# Exploring a minibinder for CheX

The target is the chemotaxis protein CheX from Eubacteriales.

Target sequence: MNLRIQEVFLLLIDQVLKDVTDQVGGIRLYRNDTLPSGEVCTMHATFEGGYHATLVLCAELPLLTRLAQRMLQQEHVSAQDIEDLAKEYFNVICGHIAVGLFRAEHISSRFSVPHASVGSYTPEKDTDAQSVLNYVSDQNENAQIIHCVLNESKSIKE

Starting binder: VRSEREEKRELAEAYLNNSFSYLRERAEEALRAKKNPKRKSRARRRARMIRRFLEVAVPDFRDVGNPEVIREVEEIYELMRKVLDR

Modelled complex:
């Protein structure tokens, strides 16, 4: 386990999430301690190669709705529009993280096809090597990043 | 031994095999969907989203300096232009 690389990955996640969200929709995200609630869109992918981890972004539906409205310059957006947005939004976030990790640590990684689904927020079960970053938007919409390191290069210790 | 050429190739592989591959796949889906009148409006909305996300991504990806990545970006832009054509 390399804590330095995990710290770099967490810093990249924070910077990329804030930057992409601001650049795409003019929406500012701030670190916060408040958990998401209600209806959320959960986006996830698995990184592999030189770094093995799962990455989950859970965003309250109003946040993605507002992002979709701004991207499409439309007041009305469908559930399908929000799902379409979520997939590309998370895809670009993951892509920037992969590039950032290569630039910072020369670690080549790839990630699985991003998945997105809408449902009620369910707090993630606590697991080893889980890191949680909570965010609030400029309009009190909550989002959560869950990062979990996967231990693929070795069997279970002992 | 790692060279500048090998490093650029590795970075290009990260882009081409991941984010851009997924963007291209959905861009091609949108182009196919445009042919169906029932799906045309959504396909055009998807194309606008993909184009906007690509515009956000392009400055970072151009700093890679890899001709294959640049070509892929240009091809995805062309696909989106075809979807958005009147």
């Amino acid at each position: 386990m390399n804590l330095r690389i995990q710290e770099v990955f967490l810093l990249l996640i924070d910077q990329v999430l804030k930057d992409v969200t601001d650049q795409v929709g003019g929406i500012r995200l701030y670190r916060n301690d408040t958990l998401p609630s209600g209806e959320v869109c959960t986006m996830h992918a698995t990184f592999e190669g030189g770094y093995h981890a799962t990455l989950v972004l859970c965003a309250e539906l109003p946040l993605l709705t507002r992002l979709a409205q701004r991207m499409l310059q439309q007041e009305h957006v469908s559930a399908q529009d929000i799902e379409d947005l979520a997939k590309e939004y998370f895809n670009v976030i993951c892509g920037h993280i992969a590039v950032g990790l290569f630039r910072a640590e020369h670690i080549s990684s790839r990630f699985s096809v991003p998945h997105a689904s809408v449902g009620s927020y369910t707090p993630e079960k606590d697991t080893d090597a889980q890191s949680v970053l909570n965010y609030v938007s400029d309009q009190n919409e909550n989002a959560q990043i869950i990062h979990c390191v996967l231990n693929e290069s070795k069997s279970i210790k002992e | 031994v790692r060279s500048e050429r090998e490093e650029k190739r590795e970075l290009a592989e990260a882009y081409l095999n991941n984010s851009f591959s997924y963007l291209r796949e959905r861009a091609e889906e949108a182009l196919r969907a445009k042919k169906n009148p029932k799906r045309k409006s959504r396909a055009r909305r998807r194309a606008r989203m993909i184009r906007r996300f690509l515009e956000v991504a392009v400055p970072d990806f151009r700093d890679v300096g890899n001709p294959e990545v640049i070509r892929e970006v240009e091809e995805i832009y062309e696909l989106m232009r075809k979807v958005l054509d009147r």

All structures here, and all gains, losses and neutral effects, are computational estimates rather than measurements.

## 1. R2L/R46K

Would the R2L/R46K mutant be a stronger or a weaker candidate for binding?

Prediction: Stronger, it seems. In the binder's opening loop, R2 rests against target H106, while L2 also reaches F102, an aromatic ring well suited to leucine. On helix 2, K46 only grazes target D84, which R46 packed against. The new nonpolar contact may explain the gain, though neither replacement is tested alone. This mutant becomes the baseline.

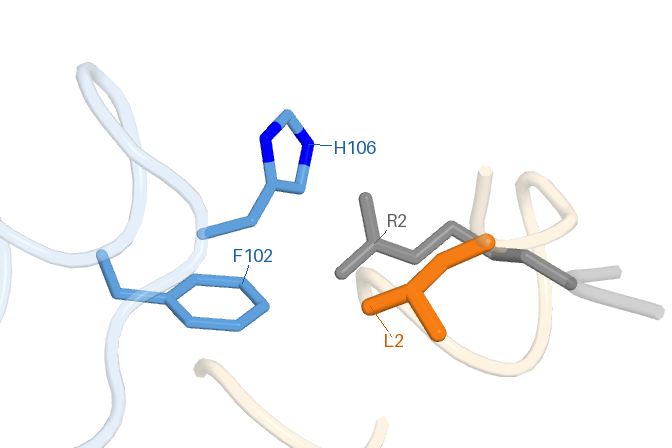
R2L beside target F102 and H106, with the old binder overlaid on the new pose, the old side chain gray, the new one orange and target residues blue. In every panel, a dashed line is a polar contact in that particular model; some don't hold up in repeat predictions, and the text doesn't count them.

## 2. E7V/R45A

Suppose E7V/R45A were introduced. What would happen to binding?

Prediction: It would probably weaken sharply. On helix 1, valine keeps glutamate's contact with target F102. On helix 2, however, alanine has neither the reach to pack against target L72 nor the charge to keep R45's salt bridge with D81. Binder Y22 also loses its hydrogen bond to the backbone of target F111. The baseline stays.

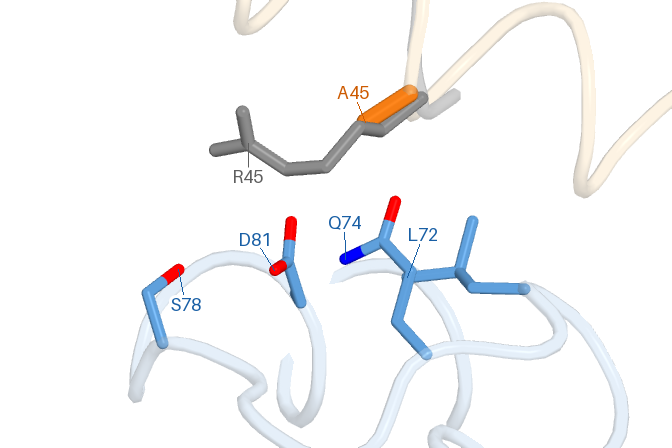
R45A near target L72 and D81.

## 3. V58L/P59K

What does V58L/P59K do to binding?

Prediction: Nothing notable. On helix 2, L58 loses valine's faint contact with target V92 and H96, while K59 reaches Q23, which proline did not. These positions appear peripheral, and neither replacement is kept.

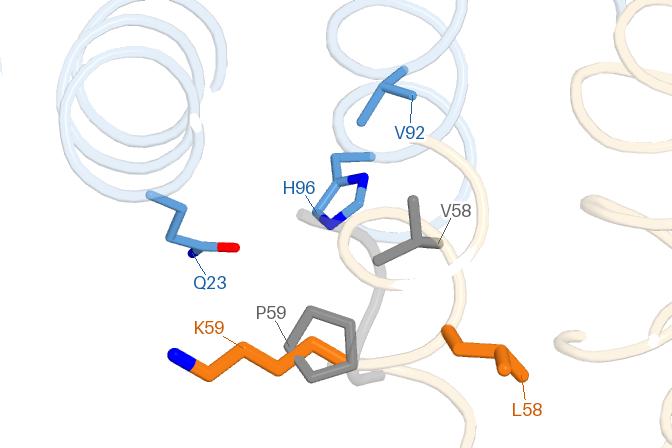
V58L/P59K near target Q23, V92 and H96.

## 4. A14I/D60K

Is A14I/D60K a stronger or a weaker candidate?

Prediction: Stronger. On helix 1, A14 hardly reaches target V99, whereas the larger isoleucine covers a hydrophobic patch of A98, V99 and F102. On helix 2, K60 lies against target H96, which aspartate only brushed. Binder Y15 also gains packing with target G95 and H96 and a hydrogen bond to H96. Fuller packing plausibly helps, and both replacements join the baseline.

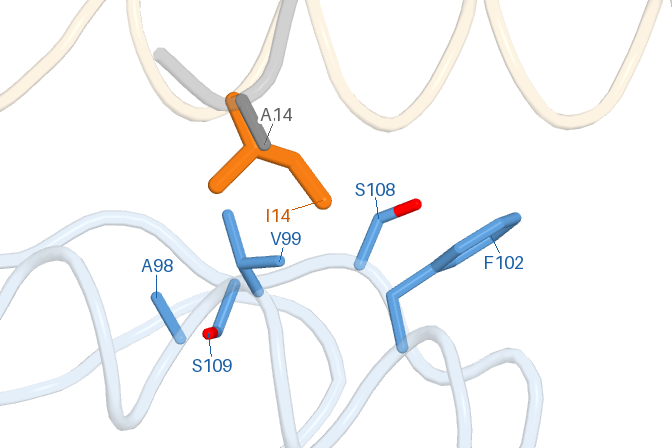
A14I beside target A98, V99 and F102.

## 5. N18G/R42K

Suppose the binder carried N18G/R42K. How would binding respond?

Prediction: It would probably weaken. N18, on helix 1, packs against target R110 and F111 and hydrogen-bonds to the F111 backbone. Glycine has no side chain to do this, and binder Y22 loses F111 too. On helix 2, the shorter K42 gives up arginine's contact with target Q80 and salt bridge with D84. Either loss could matter, and the baseline stands.

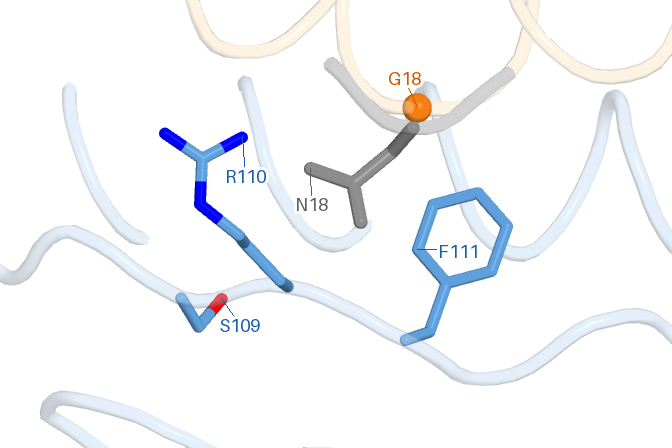
N18G beside target S109, R110 and F111.

## 6. R26N/R45L

What effect does R26N/R45L have on binding?

Prediction: It weakens binding greatly. On helix 1, N26 offers target E88 a hydrogen bond in place of a salt bridge. L45 still meets target L72 but cannot pair with D81. Removing two positive charges opposite acidic residues is a likely cause, and binder Y22 again lets go of target F111. The mutant is set aside.

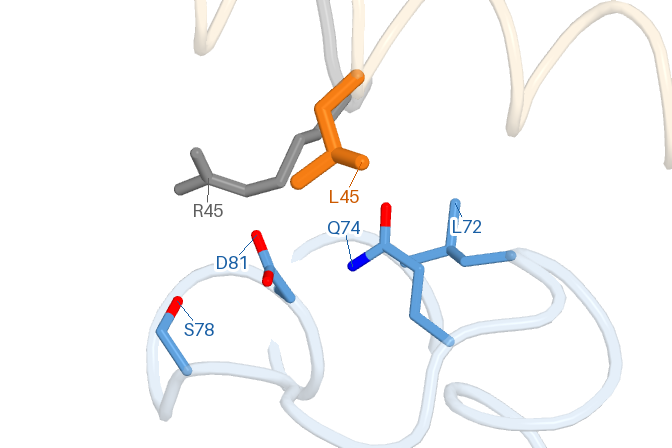
R45L near target L72 and D81.

## 7. S19A/R42K

Would S19A/R42K make a stronger or a weaker candidate?

Prediction: Weaker, it seems. On helix 1, A19 keeps the hydrogen bond from its own backbone to target N91 but lacks the hydroxyl that bonded to N91's backbone. K42 again misses target Q80 and D84. Both mutants containing R42K fare worse, which casts suspicion on it without isolating it. The baseline remains.

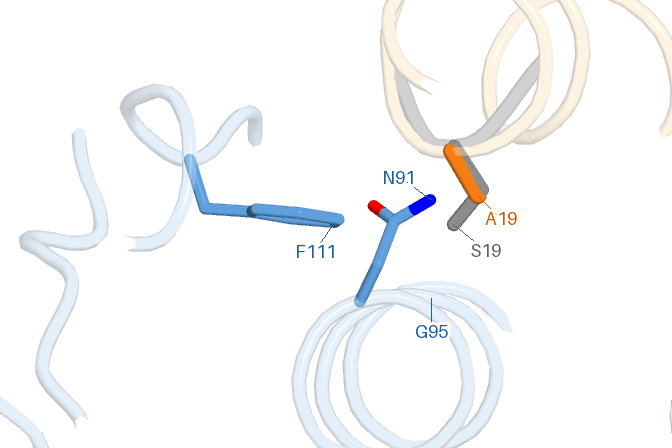
S19A near target N91, G95 and F111.

## 8. L11W/K46P

If L11W/K46P were introduced, what would happen to binding?

Prediction: It would likely weaken. On helix 1, L11 fits against target V99, F102 and R103, but the bulkier tryptophan loses F102. Position 46 hardly touches the target either way, yet proline can distort a helix, perhaps explaining why binder R42 loses its salt bridge with target D84. Neither replacement is carried forward.

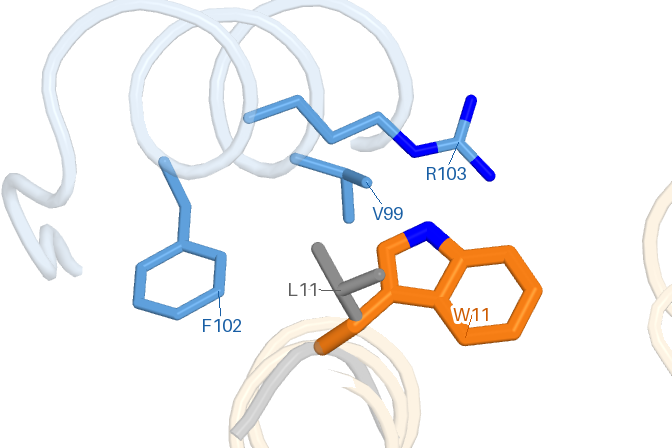
L11W beside target V99, F102 and R103.

## 9. L23Q/A57T

What does L23Q/A57T do to binding?

Prediction: It weakens binding. Position 23 on helix 1 only skims target E88 and N91, with glutamine also brushing V92. On helix 2, threonine adds a contact with target H96 that alanine lacked. These contacts do not explain the decline. The baseline is unchanged.

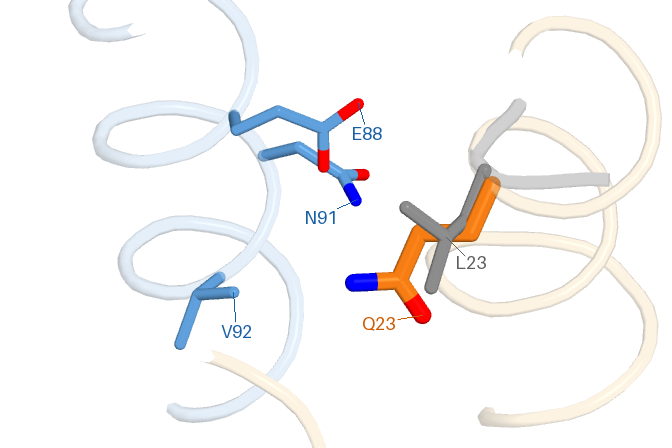
L23Q near target E88, N91 and V92.

## 10. K46I/R48H

Is K46I/R48H a stronger or a weaker candidate?

Prediction: Much weaker. On helix 2, I46 sits closer against target D84 than lysine did, placing a nonpolar group beside a charge. H48 keeps arginine's packing with target L72 but loses its hydrogen bond to Q74. Binder Y22 also parts from target F111 and S112, suggesting a wider disturbance. Both replacements are dropped.

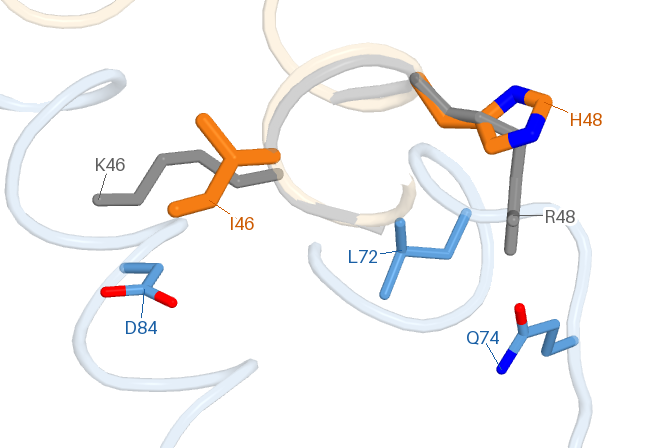
K46I/R48H near target L72, Q74 and D84.

## 11. E10D/F53Y

Suppose E10D/F53Y were made. How would binding change?

Prediction: It would probably weaken. On helix 1, D10 still meets target F102, as glutamate did. F53, on helix 2, nestles among target V24, M71, L85, E88, Y89 and V92, but tyrosine keeps only V92. This largely hydrophobic pocket seems to have no place for the added hydroxyl. The baseline stays.

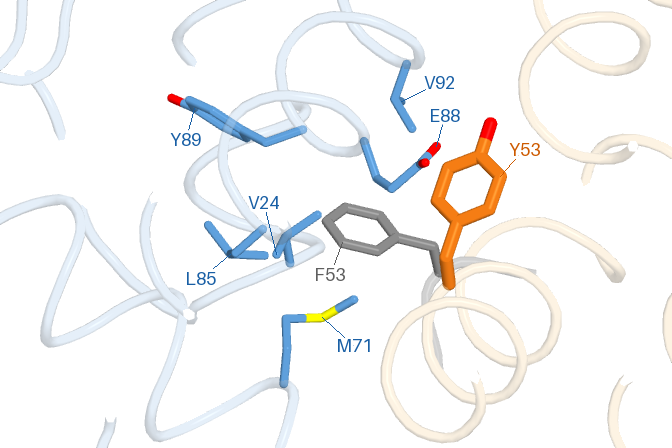
F53Y among target V24, M71, L85, E88, Y89 and V92.

## 12. Y15L/L23Q

How does Y15L/L23Q affect binding?

Prediction: It weakens binding severely. On helix 1, Y15 spans target G95, H96 and V99 and hydrogen-bonds to H96. Leucine, lacking the ring and hydroxyl, retains only V99. Q23 again makes only faint contacts, and binder Y22 loses target F111. The drop exceeds that of L23Q/A57T, hinting that the tyrosine matters. This mutant is not kept.

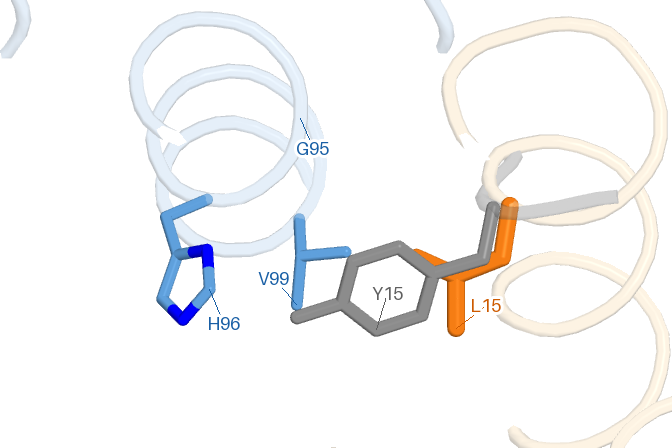
Y15L beside target G95, H96 and V99.

## 13. R45S/R52K

Would R45S/R52K be a stronger or a weaker candidate?

Prediction: Far weaker, it seems. S45 touches target L72 but loses the D81 salt bridge. Further along helix 2, K52 keeps its contact with target M71 and avoids arginine's close approach to the like-charged R70. Alanine, leucine and serine at 45 all accompany large losses and Y22's departure from target F111, suggesting that R45 helps position the whole binder. The baseline stands.

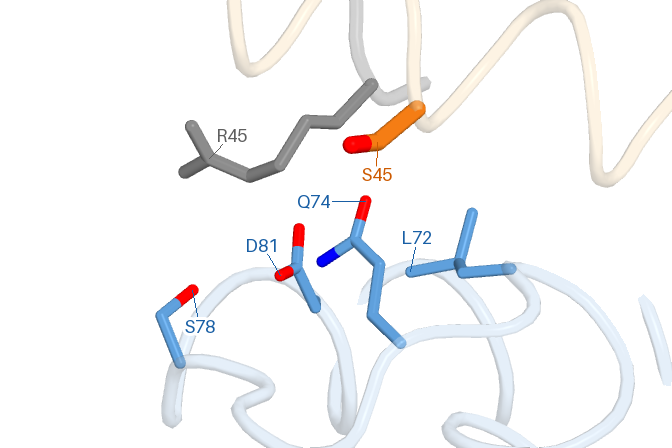
R45S near target L72 and D81.

## 14. N17Q/R48I

Suppose the binder received N17Q/R48I. What would binding do?

Prediction: It would probably change little. Position 17 on helix 1 makes no lasting target contact with either side chain. I48 packs against target L72 without the hydrogen bond to Q74. That bond therefore seems dispensable, and its loss alone is unlikely to explain K46I/R48H. The baseline is retained.

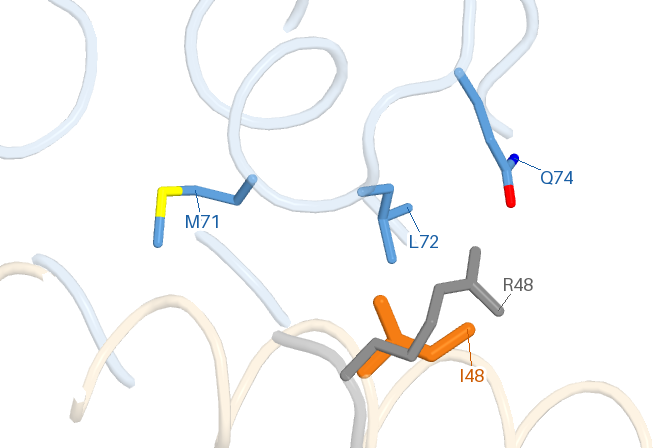
R48I near target M71, L72 and Q74.

## 15. M49L/I50F

What does M49L/I50F do to binding?

Prediction: It weakens binding. On helix 2, L49 keeps methionine's contacts with target L72, D84 and L85 and adds M71, while F50 meets E88 as isoleucine did. Elsewhere, binder R45 loses target L72 and binder K60 loses target H96. The new shapes may unsettle the fit, but the contacts give no clear cause. Neither replacement is kept.

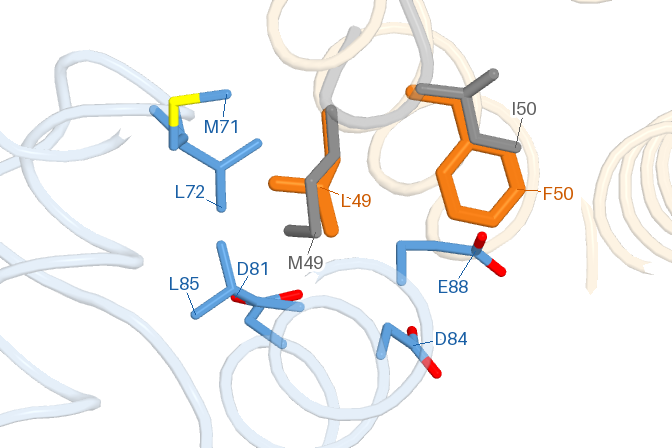
M49L/I50F near target M71, L72, D84, L85 and E88.

## What the predictions favor

The best design is R2L/A14I/R46K/D60K, with a confidently modelled interface and far better predicted binding than the starting binder.

Final sequence: VLSEREEKRELAEIYLNNSFSYLRERAEEALRAKKNPKRKSRARRKARMIRRFLEVAVPKFRDVGNPEVIREVEEIYELMRKVLDR

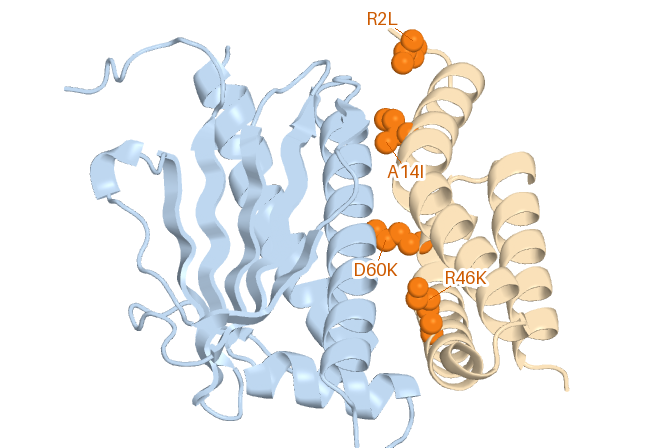
The final complex, with the target pale blue, the binder pale orange and side chains that differ from the start shown as orange spheres.

Since replacements come in pairs, each position's role is an inference. The predictions favor nonpolar binder residues L2, L11 and I14 over the target's A98/V99/F102 patch, with Y15 and K60 against target H96. They favor phenylalanine at binder position 53 in the hydrophobic pocket, flanked by M49 and I50.

The favored polar contacts come from binder N18, S19 and Y22, which hydrogen-bond to the target backbone at F111, N91 and V113. Binder arginines 26, 42 and especially 45 suit the target's acidic E88, D84 and D81.

Binder positions 17, 58 and 59 appear tolerant, and 48 accepts isoleucine. The predictions discourage shortening or neutralizing the salt-bridging arginines, adding a hydroxyl at 53, placing tryptophan at 11 or proline at 46, and making changes that pull binder Y22 away from target F111.